Editing a minibinder for a DICT domain-containing protein

The target is a DICT domain-containing protein from Actinomycetota, and the sequence used may be a single domain of it.

Target sequence: MRQASKSLLLEVSRHLERQAMSSTSSAVVLATFQNPRHLTPATVDRYSSLAAQAAFVGALGADMPAEPATGVRGATLEQGDPVLGEWDVAVIGPHFAGALVSRDLGDDGPDHDRRFSYVLTHDRTLAVQVACALMARV

Starting binder, an 82-residue minibinder: GKYRILEFIELSENIKDHVLVEAFQDLFDISEEEAKKLLKKYKKYKKKGLEVTDPLEKNGKKYLAKIFFKDELVVVRFVEIN

Every structure and every effect on binding described here is a structure prediction model's presumably reasonable guess, and none of it has been measured.

Trial 1 makes two edits to the starting binder, L11N and A23V. Leu11, on the binder's first strand, packs against the target's Glu11. Ala23, on the first helix, packs against the target's Leu8. The double edit falls far behind in the prediction, so the starting binder remains the parent sequence. The model no longer settles on a reliable placement, so there are no new contacts to read. Asn11 is more polar than leucine and Val23 is bulkier than alanine; either could be the problem, and the trial cannot say which.

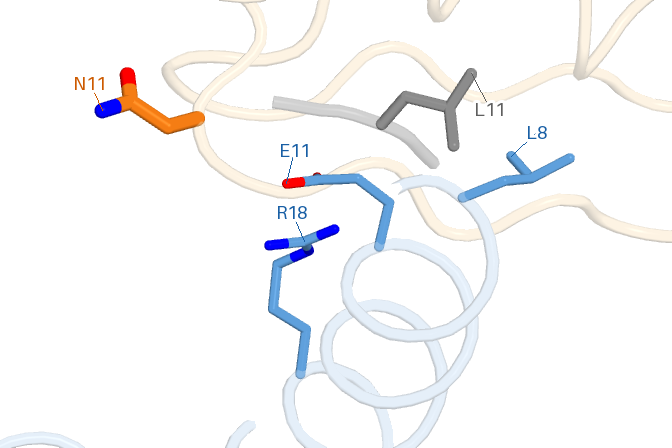
L11N, with the old side chain in gray, the new one in orange and the target's Leu8, Glu11 and Arg18 in blue. Dashes in these pictures mark polar contacts in a single prediction; the text follows the consensus of the predictions, so the two can differ.

Trial 2 takes Ala23 alone and makes the edit A23S. The parent's alanine sits on the first helix against the target's Leu8. The serine version is a much poorer predicted binder, and the parent sequence stands. Its pose is too uncertain to show what Ser23 touches. The likely reason is that serine brings a polar hydroxyl to a spot facing a greasy leucine.

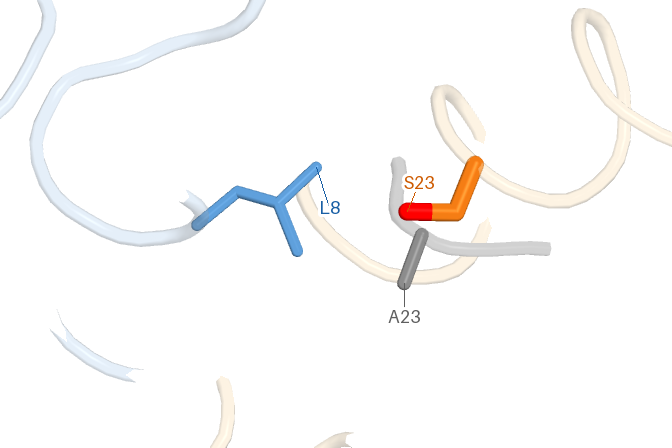
A23S beside the target's Leu8.

Trial 3 pairs L11R with E22D. Leu11 still packs on the target's Glu11. Glu22, on the first helix, does more: its side chain hydrogen-bonds to both the backbone and the side chain of the target's Ser5, packs on Ser5 and Leu8, and forms a salt bridge with Arg115. The pair underperforms badly in silico and is dropped. No dependable pose comes back. Arg11 could in principle attract the target's Glu11, and Asp22 keeps the negative charge, so charge alone does not account for the loss. Aspartate's shorter side chain may not reach the same partners, but the two edits are not separated.

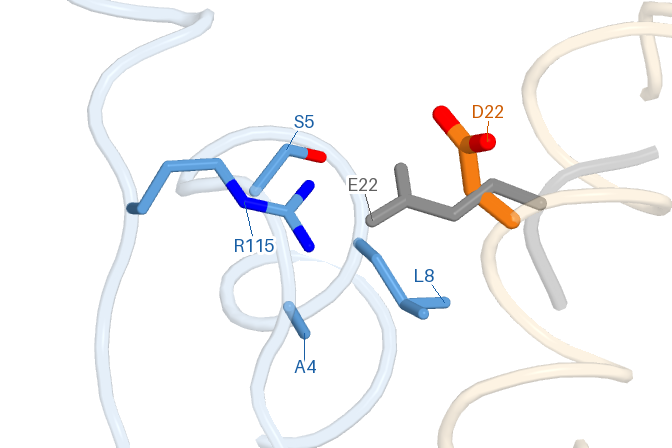
E22D near the target's Ala4, Ser5, Leu8 and Arg115.

Trial 4 is a single edit, V19A. Val19, on the first helix, packs on the target's Ser7 and Leu8. With alanine there, the modelled interaction becomes far weaker, and the parent sequence is kept. The model gives no trustworthy contacts for Ala19. Alanine is smaller than valine, so it probably offers less greasy surface to Leu8.

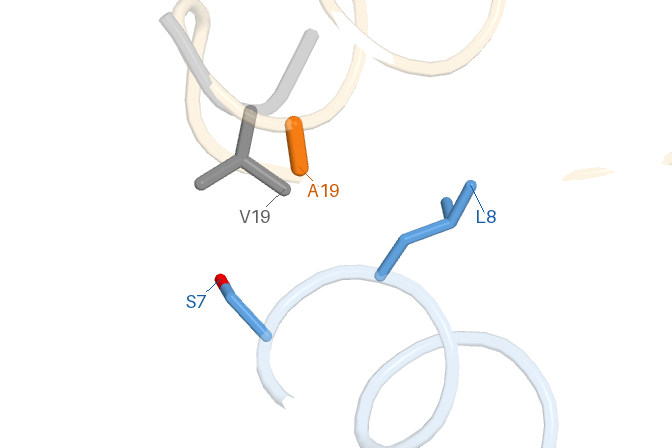
V19A beside the target's Ser7 and Leu8.

Trial 5 makes the edit I15V. Ile15 lies in the loop before the first helix and packs on the target's Glu11. This version comes out far ahead in the prediction and becomes the new parent sequence. Val15 still packs on Glu11. Elsewhere, the binder's Leu6 now packs on the target's Leu120, while Phe8 loses a backbone hydrogen bond to His15 and Ile9 loses its packing on Val12. With contacts both gained and lost, the list does not explain so large a gain.

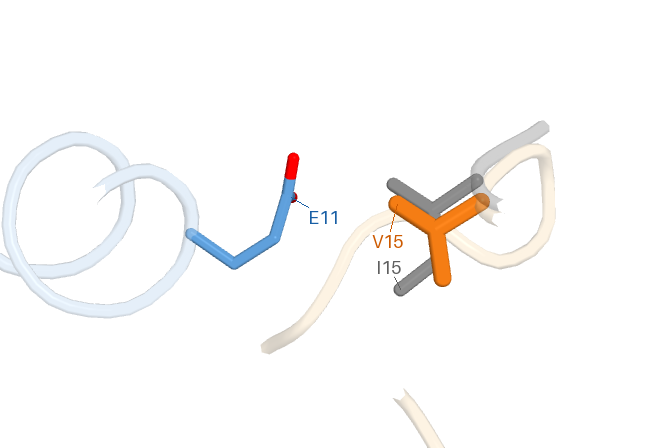
I15V beside the target's Glu11.

Trial 6 combines L6E and E10V, both on the first strand. Leu6 packs on the target's Leu120. Glu10 forms a salt bridge with Arg18, its side chain hydrogen-bonds to Gln19, and its backbone hydrogen-bonds to His15. The double edit is a far poorer predicted binder, and the parent sequence holds. The model loses confidence in the pose. One edit puts a charge where a greasy side chain met a leucine, and the other takes a charge away from an arginine; both look unfavorable, though their shares cannot be told apart.

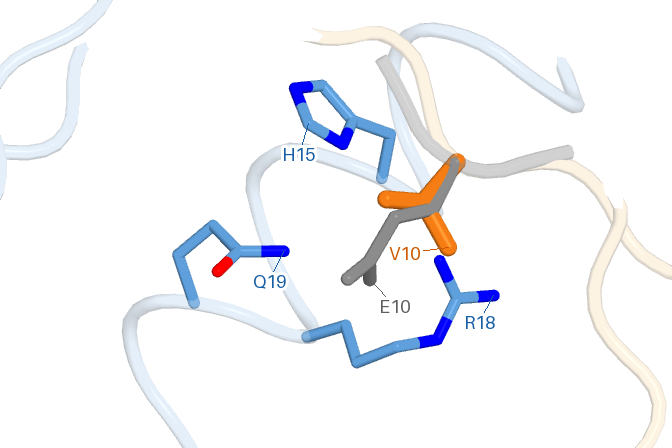
E10V near the target's His15, Arg18 and Gln19.

Trial 7 returns to the first helix with E22R. In the parent sequence, Glu22 bonds to Ser5, packs on Ser5 and Leu8, and pairs with the target's Arg115. The arginine version falls behind by a wide margin and is set aside. No confident contacts replace the old ones. Arginine is positive, so it would probably repel Arg115 where glutamate attracted it.

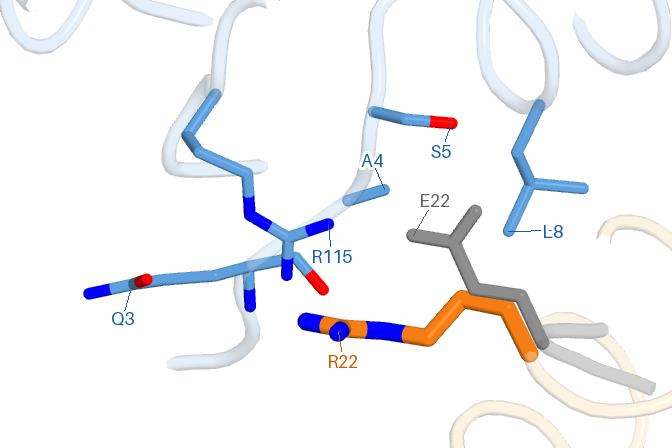
E22R near the target's Gln3, Ala4, Ser5, Leu8 and Arg115.

Trial 8 makes E10Q and E22A together. Glu10 has its salt bridge with Arg18 and its hydrogen bonds to His15 and Gln19; Glu22 has its bonds to Ser5 and its salt bridge with Arg115. The modelled interaction gets much weaker, and the parent sequence is unchanged. The pose cannot be relied on. Both edits remove a negative charge that faced a target arginine, which probably matters, but the result belongs to the pair.

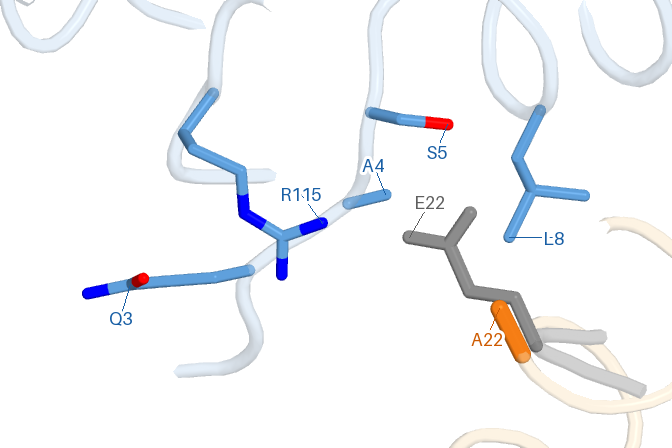
E22A near the target's Gln3, Ala4, Ser5, Leu8 and Arg115.

Trial 9 tests E22L by itself. The glutamate being replaced both packs on the target's Leu8 and makes polar contacts with Ser5 and Arg115. Leucine here underperforms by a large margin in silico, and the parent sequence stays. The model offers no firm placement. Leucine could still pack, but it can neither hydrogen-bond through its side chain nor pair with Arg115, which suggests that the polar half of glutamate's role is needed.

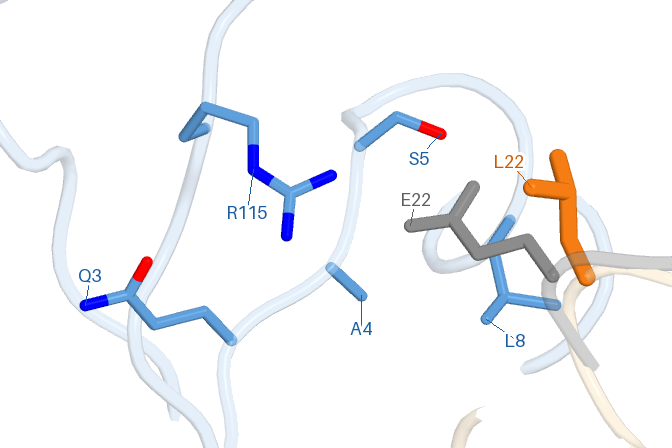
E22L near the target's Gln3, Ala4, Ser5, Leu8 and Arg115.

Trial 10 makes the edit I9L on the first strand, where Ile9 packs on the target's His15. The leucine version outperforms its parent in silico and is carried forward. Leu9 packs on both Val12 and His15. Phe8 also gains packing on His122, and Ser12 gains a side-chain hydrogen bond to Glu11, while Leu6 lets go of Leu120. Leucine has the same greasy character in a different shape, which may suit this patch better.

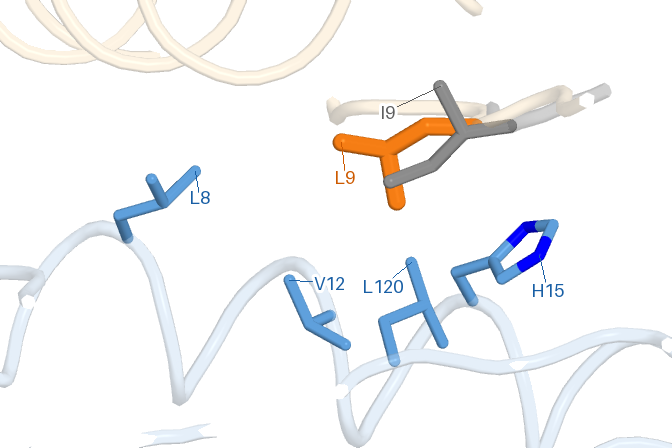
I9L near the target's Leu8, Val12, His15 and Leu120.

Trial 11 makes the edit F8W. Phe8, on the first strand, packs on the target's His15, Gln19, Phe96 and His122, and its backbone hydrogen-bonds to His122. The tryptophan version comes out behind, and the parent sequence keeps Phe8. Trp8 still packs on His15, Gln19 and Phe96 but not on His122, and its backbone bond now goes to His15. Asp26 gains a salt bridge with the target's Arg2, while Ser12 loses its side-chain bond to Glu11. The lost packing on His122 may contribute.

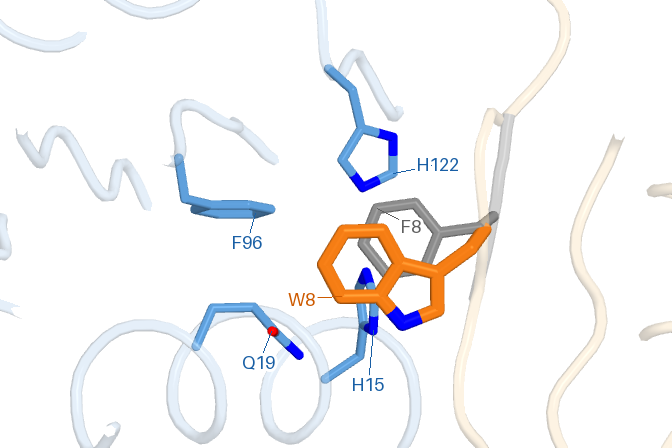
F8W near the target's His15, Gln19, Phe96 and His122.

Trial 12 combines E10N and E22T. Glu10's backbone hydrogen-bonds to His15 and Arg18, and its side chain to Gln19. Glu22 keeps its bonds to Ser5, its salt bridge with Arg115, and its packing, which now includes Ala4. The double edit is a much poorer predicted binder, and the parent sequence remains. No pose can be trusted. Asparagine and threonine are polar but uncharged, so the loss of negative charge is again a plausible cause, shared between two positions.

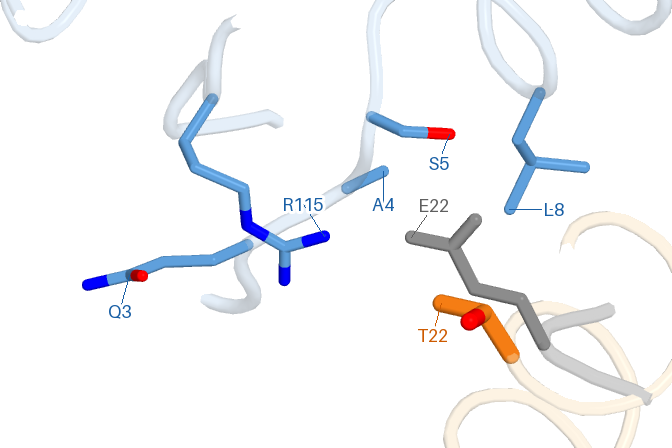
E22T near the target's Gln3, Ala4, Ser5, Leu8 and Arg115.

Trial 13 makes F8W together with E33K. Phe8 has the aromatic and histidine contacts described in trial 11; Glu33, on the second helix, has no steady contact with the target. This pair comes out ahead and becomes the parent sequence. Trp8 now packs on all four of His15, Gln19, Phe96 and His122, and Lys33 still touches nothing steadily. F8W alone fell behind from the same parent, so the gain belongs to the combination, and the contacts do not show how Lys33 would help.

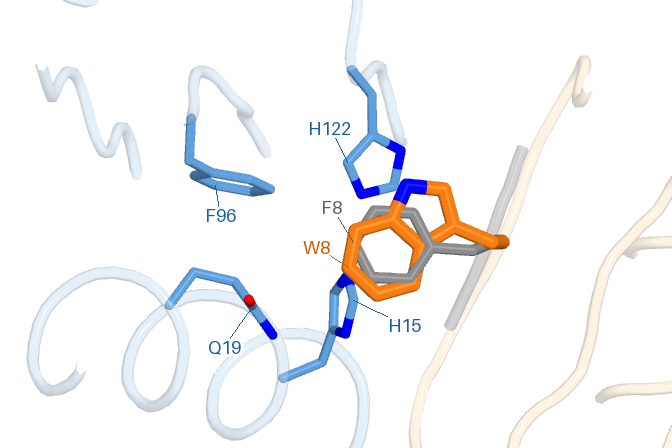
F8W, from the trial that also carries E33K, near the target's His15, Gln19, Phe96 and His122.

Trial 14 makes the edit E22K. Glu22 still bonds to Ser5, packs on Ser5 and Leu8, and pairs with Arg115. Lysine leaves the design far behind in the prediction, and the parent sequence stands. Its contacts cannot be read with confidence. As with arginine, a positive side chain would be expected to repel Arg115.

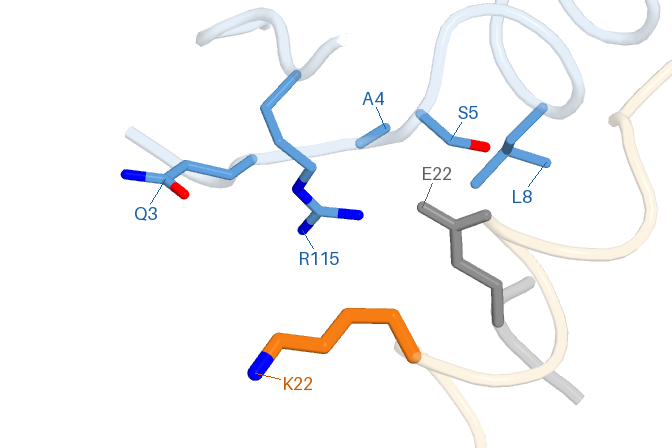
E22K near the target's Gln3, Ala4, Ser5, Leu8 and Arg115.

Trial 15 pairs L9Q with S12H on the first strand. Leu9 packs on the target's Val12 and His15, and Ser12 hydrogen-bonds to Glu11 through both backbone and side chain. The modelled interaction weakens greatly, and neither edit is kept. The model finds no reliable pose. Glutamine is polar where leucine met a greasy valine, and histidine is much larger than serine; the trial does not divide the blame.

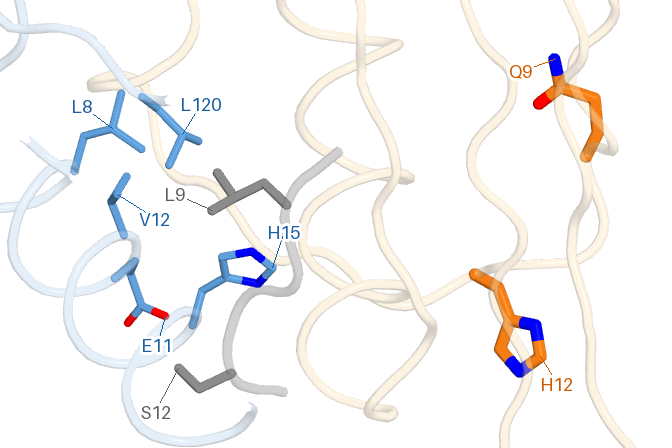
L9Q and S12H near the target's Leu8, Glu11, Val12, His15 and Leu120.

Trial 16 makes the edit W8T. Trp8 packs on the target's His15, Gln19, Phe96 and His122. Threonine is a far poorer predicted binder, and the parent sequence keeps its tryptophan. Thr8 makes only slight contact with His15 and His122 and none with Gln19 or Phe96. A small side chain with no aromatic ring probably cannot cover this patch.

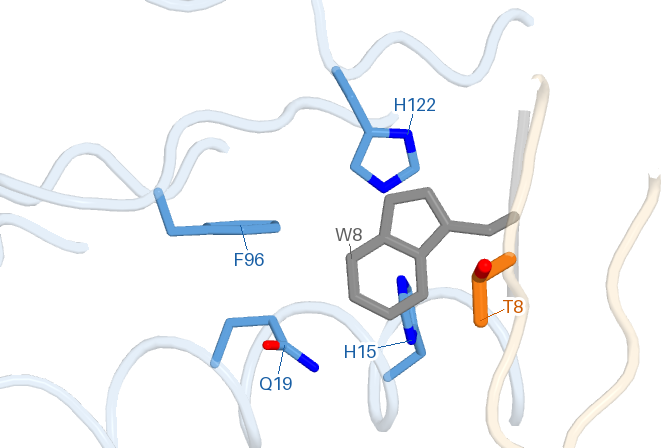
W8T near the target's His15, Gln19, Phe96 and His122.

Trial 17 combines E7Q, on the first strand, with D26N, on the first helix. Glu7 only grazes the target's Leu120. Asp26 packs on Arg2, hydrogen-bonds to it through its backbone, and hydrogen-bonds to Tyr118 through its side chain. The pair outperforms its parent in silico and is carried forward. Gln7 now packs on Leu120 and hydrogen-bonds to its backbone and to His122. Asn26 keeps the bond to Tyr118, adds a side-chain bond to Arg2, and packs on Tyr118. Glu10 also regains its salt bridge with Arg18. Two neutral amides appear to suit these polar surroundings, though the edits were not tried apart.

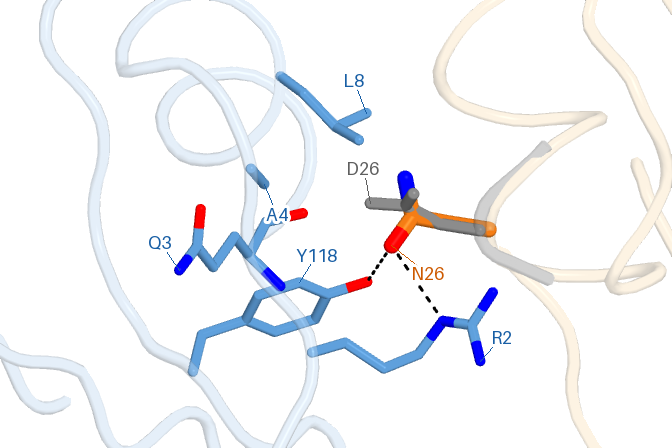
D26N near the target's Arg2, Gln3, Ala4, Leu8 and Tyr118.

The best design overall is the one from trial 17, which carries E7Q, F8W, I9L, I15V, D26N and E33K and is predicted to bind far better than the starting binder.

Final binder: GKYRILQWLELSENVKDHVLVEAFQNLFDISEKEAKKLLKKYKKYKKKGLEVTDPLEKNGKKYLAKIFFKDELVVVRFVEIN

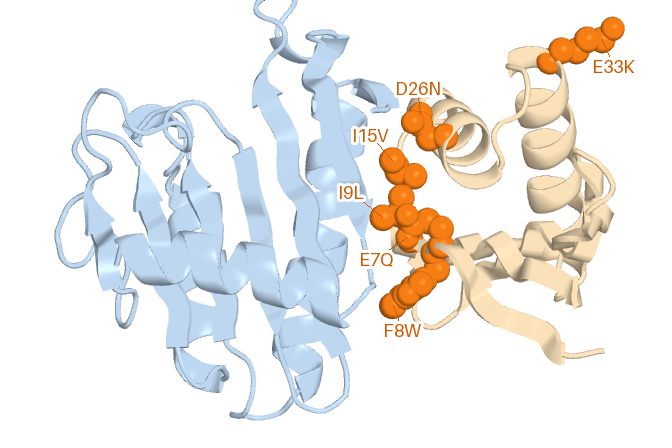
The whole final complex, with the target in pale blue, the binder in pale orange and the side chains that differ from the start as orange spheres.

What this target wants, as far as the predictions go, is a first strand and a first helix that each do a distinct job. The clearest demand is at position 22, where the predictions favor glutamate: arginine, leucine and lysine each fell far behind alone, and aspartate, alanine and threonine did so alongside other edits. That side chain needs negative charge for the target's Arg115, hydrogen bonding for Ser5, and probably glutamate's length.

Nearby on the helix, position 19 favors valine over the smaller alanine, and position 23 favors a small, greasy alanine over serine, with valine doubtful because it was tried only with L11N. On the strand, position 8 wants a large aromatic side chain against His15, Gln19, Phe96 and His122. Threonine is a poor choice, while tryptophan's advantage over phenylalanine appeared only alongside E33K. Position 9 favors leucine over isoleucine, and position 15 favors valine over isoleucine, for reasons the contacts leave open.

Other lessons are softer because the edits came in pairs. Glutamate at position 10, facing Arg18 and Gln19, is best kept, as is leucine at position 11 and serine at position 12, since every trial that changed them fell far behind. Glutamine at position 7 and asparagine at position 26 are favored together. Above all, the predictions advise against placing positive charge near Arg115 or trading away the greasy contacts around the target's Leu8.